A nanobody for a helical surface of a MerR family protein

The site posed a problem of mixed chemistry. Its helices placed leucine, methionine and valine among histidines and charged side chains, so a binder had to cover greasy patches without stranding the polar groups beside them. The target was a MerR HTH family regulatory protein from Bacteroidota, possibly a single domain of it. All structures and binding effects here were computed, not measured, and may be mistaken.

Target sequence: MDTSKNISVAQCCTYYKIETTFVQSLNDYGLITLTQTEEEYFIDYDQLADLERFVHLHYDMDINLEGIEAITHLLNRVHDLQHEVKQLRRELGHGK

Starting nanobody: EVQLVESGGGLVQAGGSLRLSCVASGISLDDLYLAWYRQPPGNERDWVATILLEATFYADSVKGRFTVSRDNAKNTLYLQMNSLEPEDTATYYCWDLMENIWGQGTLVTVSS

Backbone model:
């Protein structure tokens, strides 16, 4: 069921001026999921925000793939904890 | 709806200082990857600075002159720009990397 749009890896690499080997490495690390239709690979639009973040970390900040994987997992964890703290604070603020 | 709105741009003479603000609505800045980019007239956007929680990072061209900070109580990201040079002339954008949201930009013009 295809309820989302996607973009080819080739188009992404042209648009962001990045290497296809970088995108493949992201897939190998499980940071981006590629889908294959016939002989071409695609990235779902839902992953473009993640891709842009990885492009920034790698190409602007010179962080390698291992670093990007670690940073991504840590920031996702921090994001989840911050959400939980905000929810708990709302519950306590109502009791004040 | 999530929005980022930059302000504080204007005309300033070389050697001067300016502080840009990026105010977020619909999302909290304290759980964000936040970056400043700039687009010089007729050129592509260039990275300026990034803040990852408490850690800050700068492009070589602005290191030592620009400082990024945030005020979570005001939901605002700041870019303090000192020792401005004509090549710093650009439209400055803030970017929320987690939500992939760009602001509309604020123009900075540095006259010689």
């Amino acid at each position: 069921m295809d309820t989302s749009k996607n973009i080819s890896v080739a188009q992404c690499c042209t648009y962001y001026k990045i290497e296809t080997t970088f995108v493949q490495s992201l897939n190998d690390y499980g940071l981006i999921t590629l889908t294959q239709t016939e002989e071409e690979y695609f990235i779902d639009y839902d992953q473009l925000a993640d891709l842009e973040r990885f492009v920034h970390l790698h190409y602007d900040m010179d962080i390698n793939l291992e670093g990007i994987e670690a940073i991504t997992h840590l920031l996702n964890r921090v994001h989840d904890l911050q959400h939980e703290v905000k929810q708990l604070r709302r519950e306590l603020g109502h009791g004040k | 709806e999530v929005q980022l709105v930059e302000s504080g741009g204007g005309l300033v003479q070389a050697g001067g200082s300016l502080r840009l603000s990026c105010v977020a609505s619909g999302i909290s800045l304290d759980d964000l990857y936040l970056a400043w980019y700039r687009q010089p007239p007729g050129n592509e956007r260039d990275w300026v600075a990034t803040i990852l929680l408490e850690a800050t990072f700068y492009a070589d061209s602005v290191k030592g002159r620009f400082t990024v900070s945030r005020d979570n109580a005001k939901n605002t990201l700041y870019l303090q720009m000192n020792s401005l040079e004509p090549e710093d002339t650009a439209t400055y954008y803030c970017w929320d990397l987690m939500e992939n949201i760009w602001g509309q930009g604020t123009l900075v013009t540095v006259s010689s």

Numbering runs sequentially along each chain and follows no antibody scheme. Mutations always refer to the nanobody, and each design was made from and compared with the template, the best sequence up to that point.

The first design was L53R+M98F. L53 in CDR2 grazed target L75 and Q82, and M98 in CDR3 grazed target R53 and N76. Predicted affinity fell sharply. No reliable pose emerged, so neither new side chain could be assigned contacts, though a charge beside target L75 may have been costly.

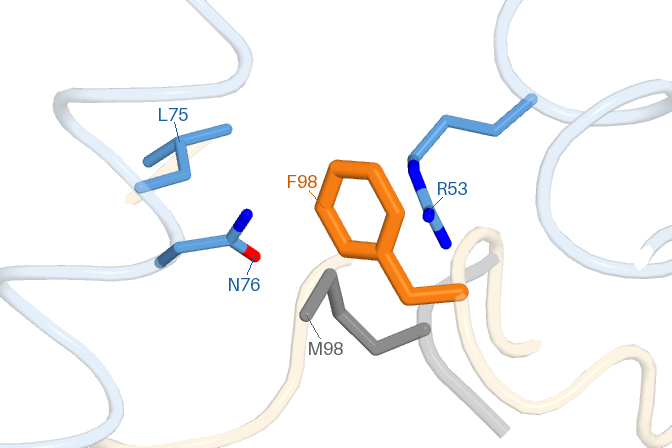
M98F, laid onto the earlier design's pose near target R53, L75 and N76, with the old side chain gray, the new one orange and target residues blue. In every panel, a dashed line is a polar contact in that particular model; the discussion ignores those that don't recur across predictions.

In L52F+L97R, CDR2 residue L52 had lightly touched target M61 and L75, while CDR3 residue L97 had packed against target R53 and H56 and hydrogen-bonded to R53 through the backbone. Predicted binding was greatly reduced. The pose was again uncertain, and repulsion between the new arginine and target R53 was one plausible cause.

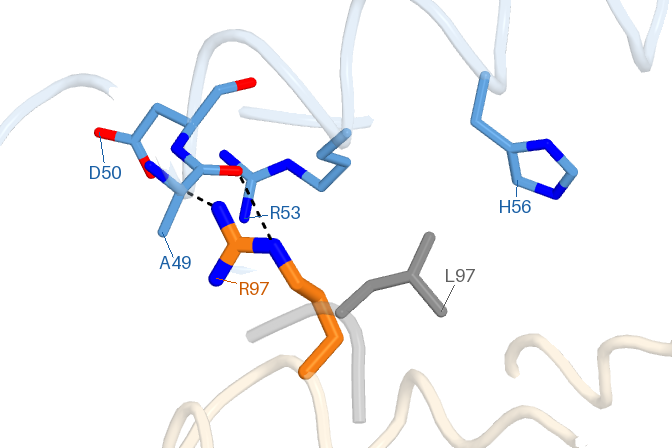
L97R with target A49, D50, R53 and H56.

T50Q+M98Q changed the lightly engaged M98 along with CDR2 residue T50, which hydrogen-bonded to target H56 and lay against M61. This was expected to be a much weaker binder. It could not be placed with confidence; perhaps glutamine was too long to reproduce the threonine's hydrogen bond.

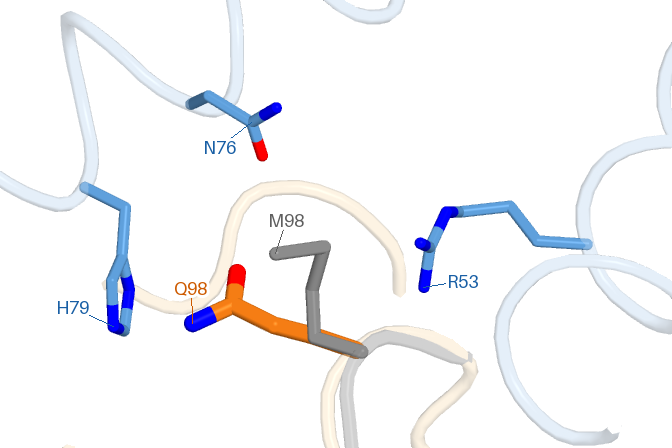
M98Q, laid onto the earlier design's pose, with target R53, N76 and H79.

Next came S28N+D31E+F57L. In CDR1, S28 brushed target K86, and D31 formed a salt bridge with K86 while resting on Q82; F57 in CDR2 packed against target M61. Predicted affinity fell. N28 found no stable partner, E31 kept Q82 but lost the salt bridge, and the new leucine still met M61. The lost ion pair or the smaller cover over M61 could have been responsible.

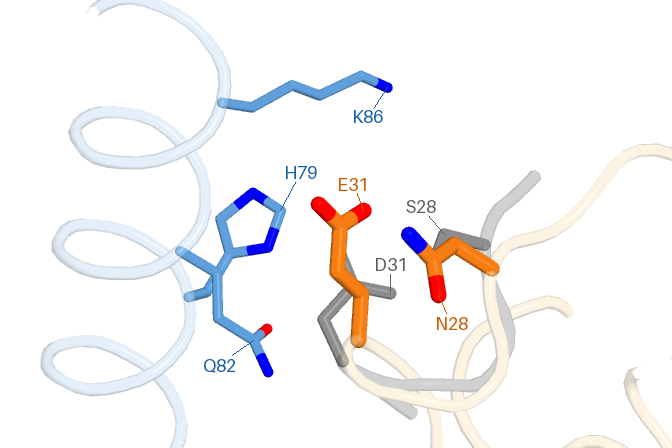
D31E and S28N with target H79, Q82 and K86.

L97A+M98Y altered adjacent CDR3 residues, the leucine lying on target R53 and H56 and the methionine just reaching R53 and N76. Predicted binding improved, and this became the template. A97 gave up H56 but kept its packing and backbone hydrogen bond with R53. Y98 added its own backbone bond to R53, packed against target L75 and H79, and hydrogen-bonded to N76, while binder L52 gained target I71. A ring with a polar tip seemed suited to this mixed patch, although the two mutations could not be credited separately.

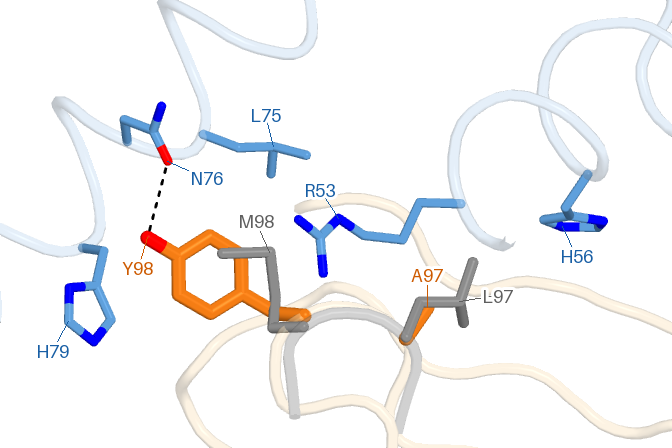
M98Y and L97A with target R53, H56, L75, N76 and H79.

D30Q+Y33S+W95Y replaced three contacting residues. In CDR1, D30 had a backbone hydrogen bond to target Q82 and a salt bridge to K86, and Y33 now lay against target R53, H56, L57 and L75. W95 in CDR3 covered target E52, R53 and H56. The result was expected to be a weaker binder. Q30 only skimmed Q82, S33 made no lasting contact, and Y95 retained only H56, so the cost could have been spread across the three sites.

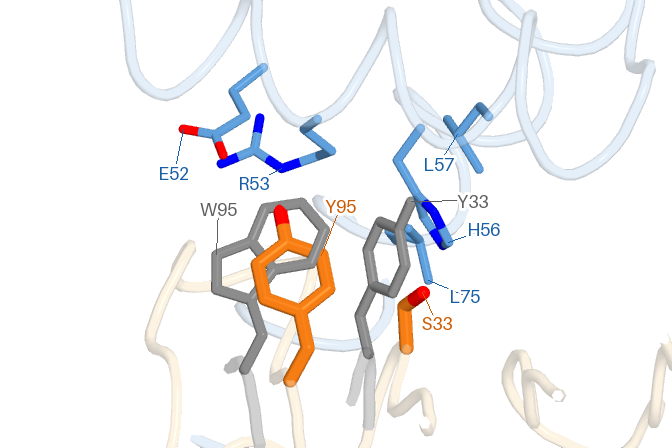
W95Y and Y33S with target E52, R53, H56, L57 and L75.

Y33A+Y98M removed two tyrosines, one lying on target R53, H56, L57 and L75, the other engaging R53, L75, N76 and H79. Predicted binding was essentially unchanged, and the template stayed. A33 had no steady contact and M98 merely packed against R53. Either both rings mattered less than their contacts suggested, or the two effects cancelled.

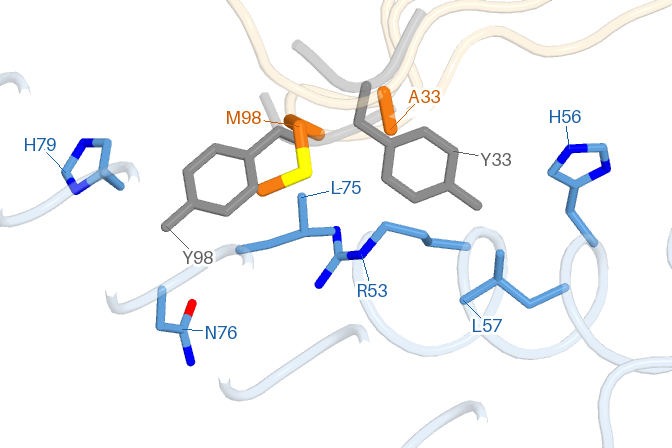
Y98M and Y33A with target R53, H56, L57, L75, N76 and H79.

S28A+Y98M paired the same replacement of Y98 with loss of the serine that brushed target K86. Predicted affinity again held about level, and the template was kept. A28 had no stable partner, M98 lay on target L75 and H79 without the tyrosine's hydrogen bonds, and binder L52 left target I71. Methionine was apparently adequate in this background, so the earlier gain may have owed something to L97A.

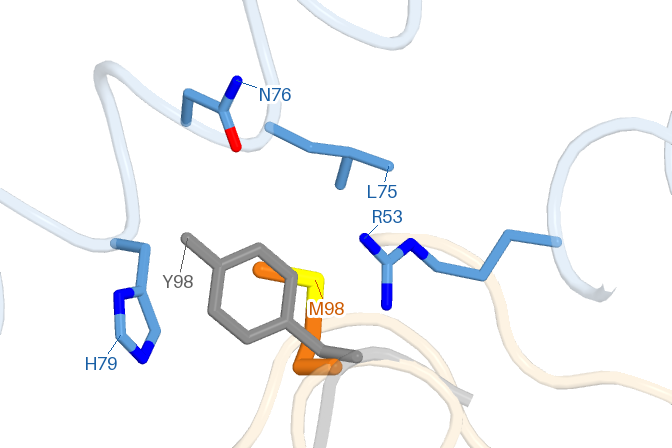
Y98M with target R53, L75, N76 and H79.

Y33A+L53F took away the ring on target R53, H56, L57 and L75 and enlarged L53, which now packed against target L75 and V78. Predicted affinity rose, and both mutations entered the template. A33 made no steady contact, and F53 lay on target L74 and L75. Binder L52 exchanged target L75 for M61, and Y98 added packing on N76. Removing one ring while adding another may have let the loops settle better on the hydrophobic patch.

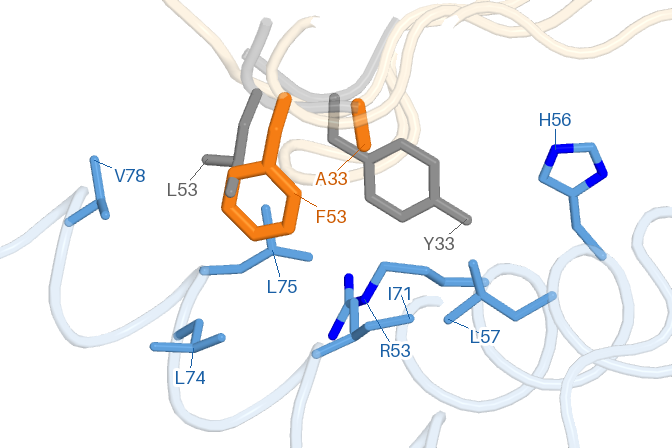
Y33A and L53F with target R53, H56, L57, I71, L74, L75 and V78.

In L32A+Y98M, CDR1 residue L32 had packed against target V78, and Y98 had engaged target R53, L75, N76 and H79. Predicted binding was reduced. Both replacements touched only L75. Since Y98M had been tolerated before, suspicion fell on the shortened leucine, though the template had changed in between.

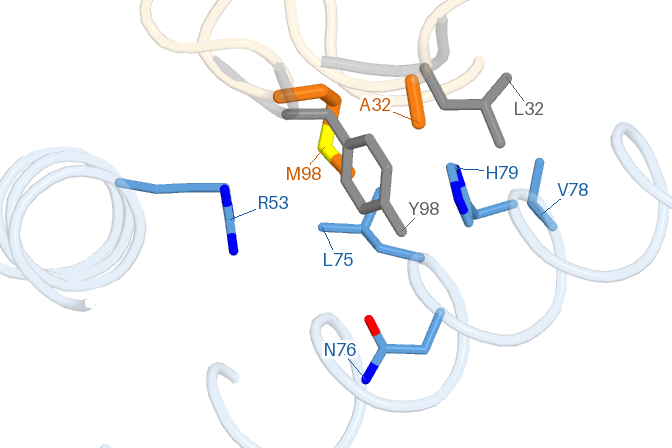
Y98M and L32A with target R53, L75, N76, V78 and H79.

D31F+F53L+N100G touched all three CDRs. D31 by now had no steady contact, F53 lay on target L74 and L75, and N100 rested on target A49. This was expected to be a stronger binder and became the template. F31 also lacked a stable partner, the restored L53 covered L75 and V78, and G100 only grazed A49. Elsewhere, binder L32 gained target H79, W95 gained R53, and framework W102 hydrogen-bonded to E52, while D30 lost its backbone bond to Q82 and L52 left M61 and I71. The benefit looked indirect, possibly from glycine letting CDR3 reseat, but no mutation was isolated.

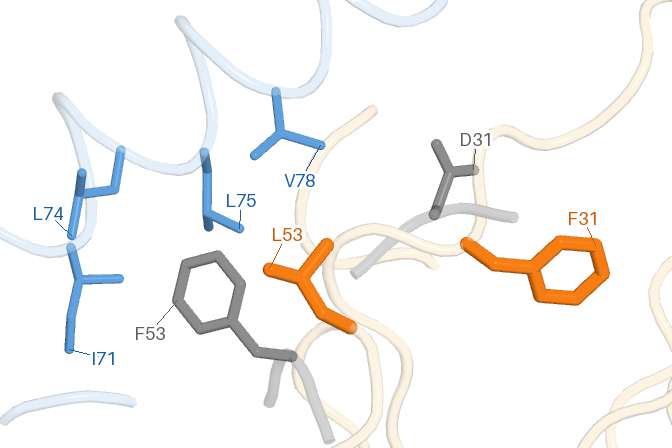
F53L and D31F with target I71, L74, L75 and V78.

D30R+L32F changed an aspartate that skimmed target H79, Q82 and H83 and the leucine lying on V78 and H79. Predicted affinity fell. R30 scarcely reached Q82, and F32 kept V78 but lost H79, although binder Y98 gained packing on N76. The ring may have fitted less well than leucine, and a positive charge may have been unwelcome near target K86.

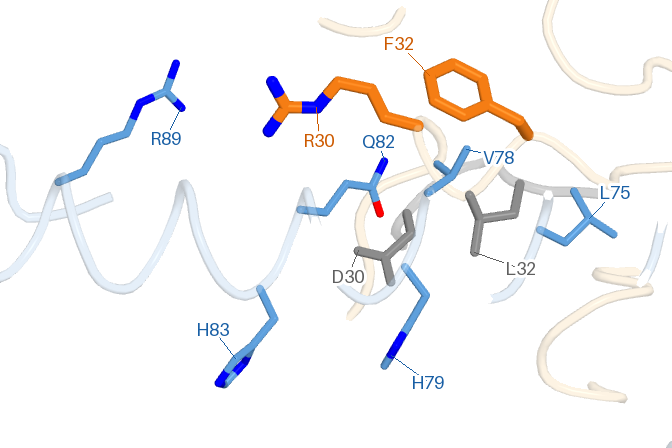
L32F and D30R with target L75, V78, H79, Q82, H83 and R89.

D30S+Y98R replaced that same peripheral aspartate and the tyrosine spanning target R53, L75, N76 and H79. Predicted binding was reduced. S30 just touched Q82. R98 preserved the hydrogen bonds to R53 and N76 and the packing on H79 but lost L75, suggesting that polar contacts alone might not replace the ring.

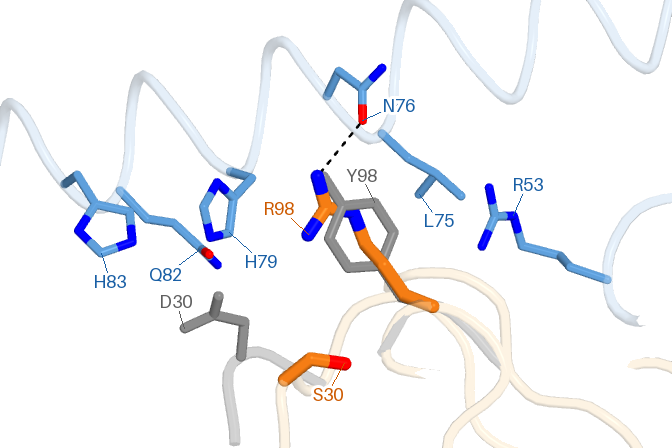
Y98R and D30S with target R53, L75, N76, H79, Q82 and H83.

L32A+Y98I altered both residues that packed against target H79, the leucine also covering V78 and the tyrosine also engaging R53, L75 and N76. Predicted affinity dropped steeply. A32 lost steady contact, and I98 lay on L75, V78 and H79 without the hydrogen bonds. Binder F31 took up V78 as L53 left it, and L52 gained I71, but this repacking apparently could not compensate.

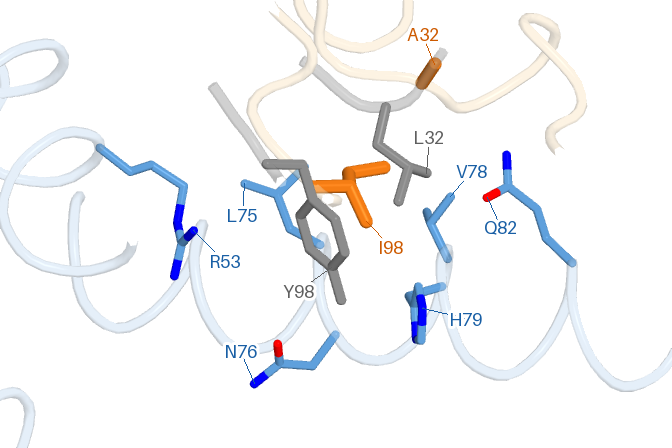
Y98I and L32A with target R53, L75, N76, V78, H79 and Q82.

L32S+A33S made two CDR1 neighbours polar, L32 on target V78 and H79 and A33 at the edge of L75. A far weaker binder was expected. S32 had no stable contact, while S33 grazed L75 much as alanine had. Again binder F31 moved onto V78, now also reaching Q82, L53 left V78, and L52 gained I71. With Y98 intact, this pointed to the loss of hydrophobic bulk at 32, though the second serine could have contributed.

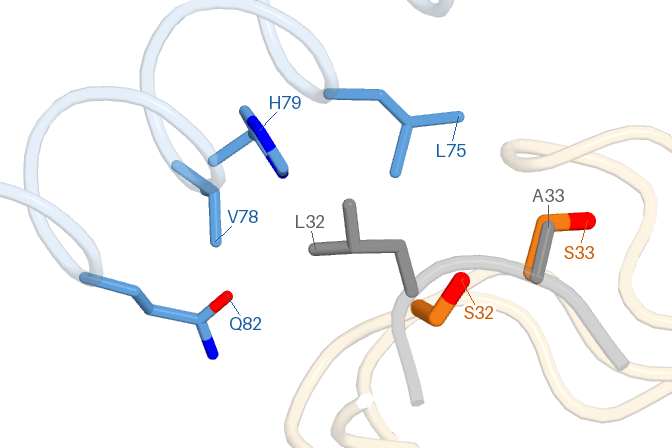
L32S and A33S with target L75, V78, H79 and Q82.

D30V+L32F revisited the aspartate near target H79, Q82 and H83 and the leucine on V78 and H79. Predicted binding was reduced. V30 packed against Q82 and F32 spread over L75, V78 and H79, while binder L53 lost L75. The ring may have competed with its neighbour for the same surface, so its wider reach need not have meant a better fit.

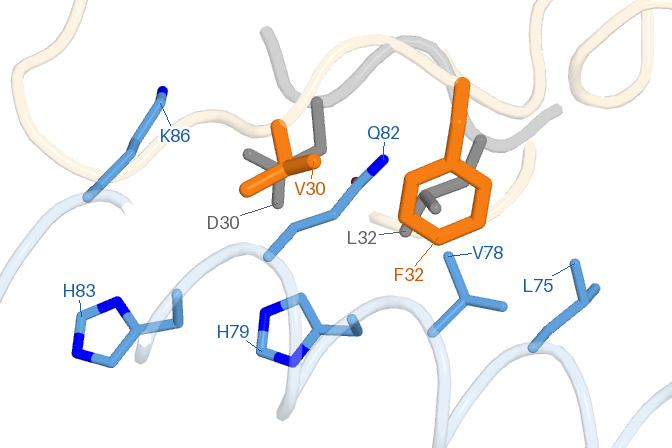
L32F and D30V with target L75, V78, H79, Q82, H83 and K86.

D30R+Y98L exchanged the lightly contacting D30 and the tyrosine that packed against target L75 and H79 and hydrogen-bonded to R53 and N76. Predicted affinity fell a long way. R30 only brushed Q82, and L98 lay on R53 and L75, giving up H79 and the hydrogen bonds. Binder L52 gained target I71 and L75, which seemingly did not offset that loss or the charge reversal.

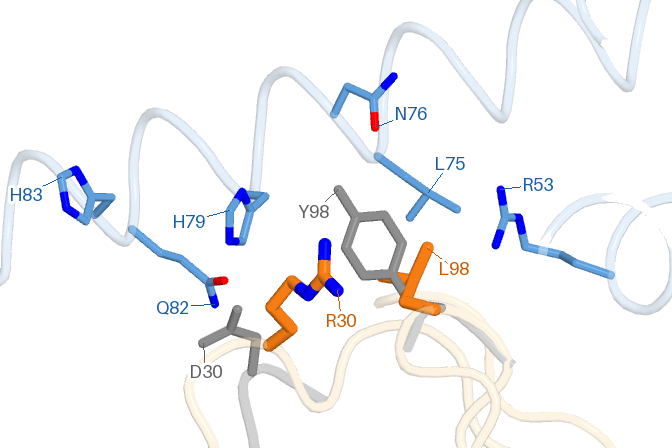
Y98L and D30R with target R53, L75, N76, H79, Q82 and H83.

A55G+Y98M+G100N changed a CDR2 alanine with no steady contact, the tyrosine engaging target R53, L75, N76 and H79, and the glycine grazing A49. Predicted binding was severely reduced. G55 found no partner, M98 kept only L75, and N100 rested on A49 again. Binder L52 gained I71 and L75, but W95 lost target R53 and W102 lost E52. Those tryptophan contacts had arrived with G100, which supported, without proving, a role for glycine in seating CDR3.

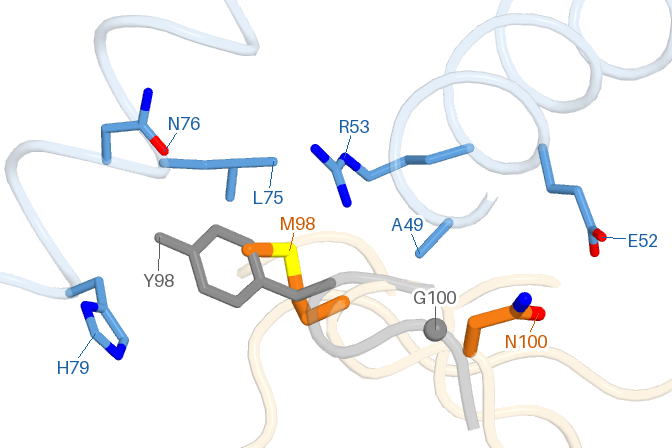
Y98M and G100N with target A49, E52, R53, L75, N76 and H79.

The best design overall was the template produced by D31F+F53L+N100G. It differed from the start by D31F+Y33A+L97A+M98Y+N100G, had a confidently modelled interface, and was expected to be a much stronger binder.

Final nanobody: EVQLVESGGGLVQAGGSLRLSCVASGISLDFLALAWYRQPPGNERDWVATILLEATFYADSVKGRFTVSRDNAKNTLYLQMNSLEPEDTATYYCWDAYEGIWGQGTLVTVSS

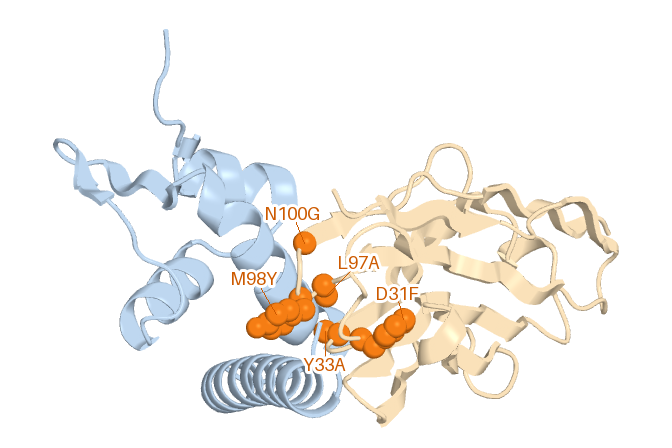
The whole final complex, with the target pale blue, the binder pale orange and side chains that differ from the start as orange spheres.

The predictions favored aromatic and polar groups around target H56, D60 and M61. Binder Y37 hydrogen-bonded to H56 and D60, T50 hydrogen-bonded to H56, and W47 and F57 covered M61. W95 lay across target E52, R53 and H56, W102 bonded to E52, and E44 paired with target K17. The framework residues among these were never varied, so their importance rested on the modelled contacts alone.

On the neighbouring patch of target L75, V78 and H79, the predictions favored leucine at binder position 32 and a hydrophobic residue at 53. Tyrosine at 98 combined packing there with hydrogen bonds to target R53 and N76, although methionine sufficed in an earlier template. Alanine at 33 and 97 and glycine at 100 accompanied the gains. The changes to avoid, all judged in combinations, were shrinking or enlarging L32, arginine at 30, 53, 97 or 98, branched aliphatic residues at 98, and disturbing T50 or W95.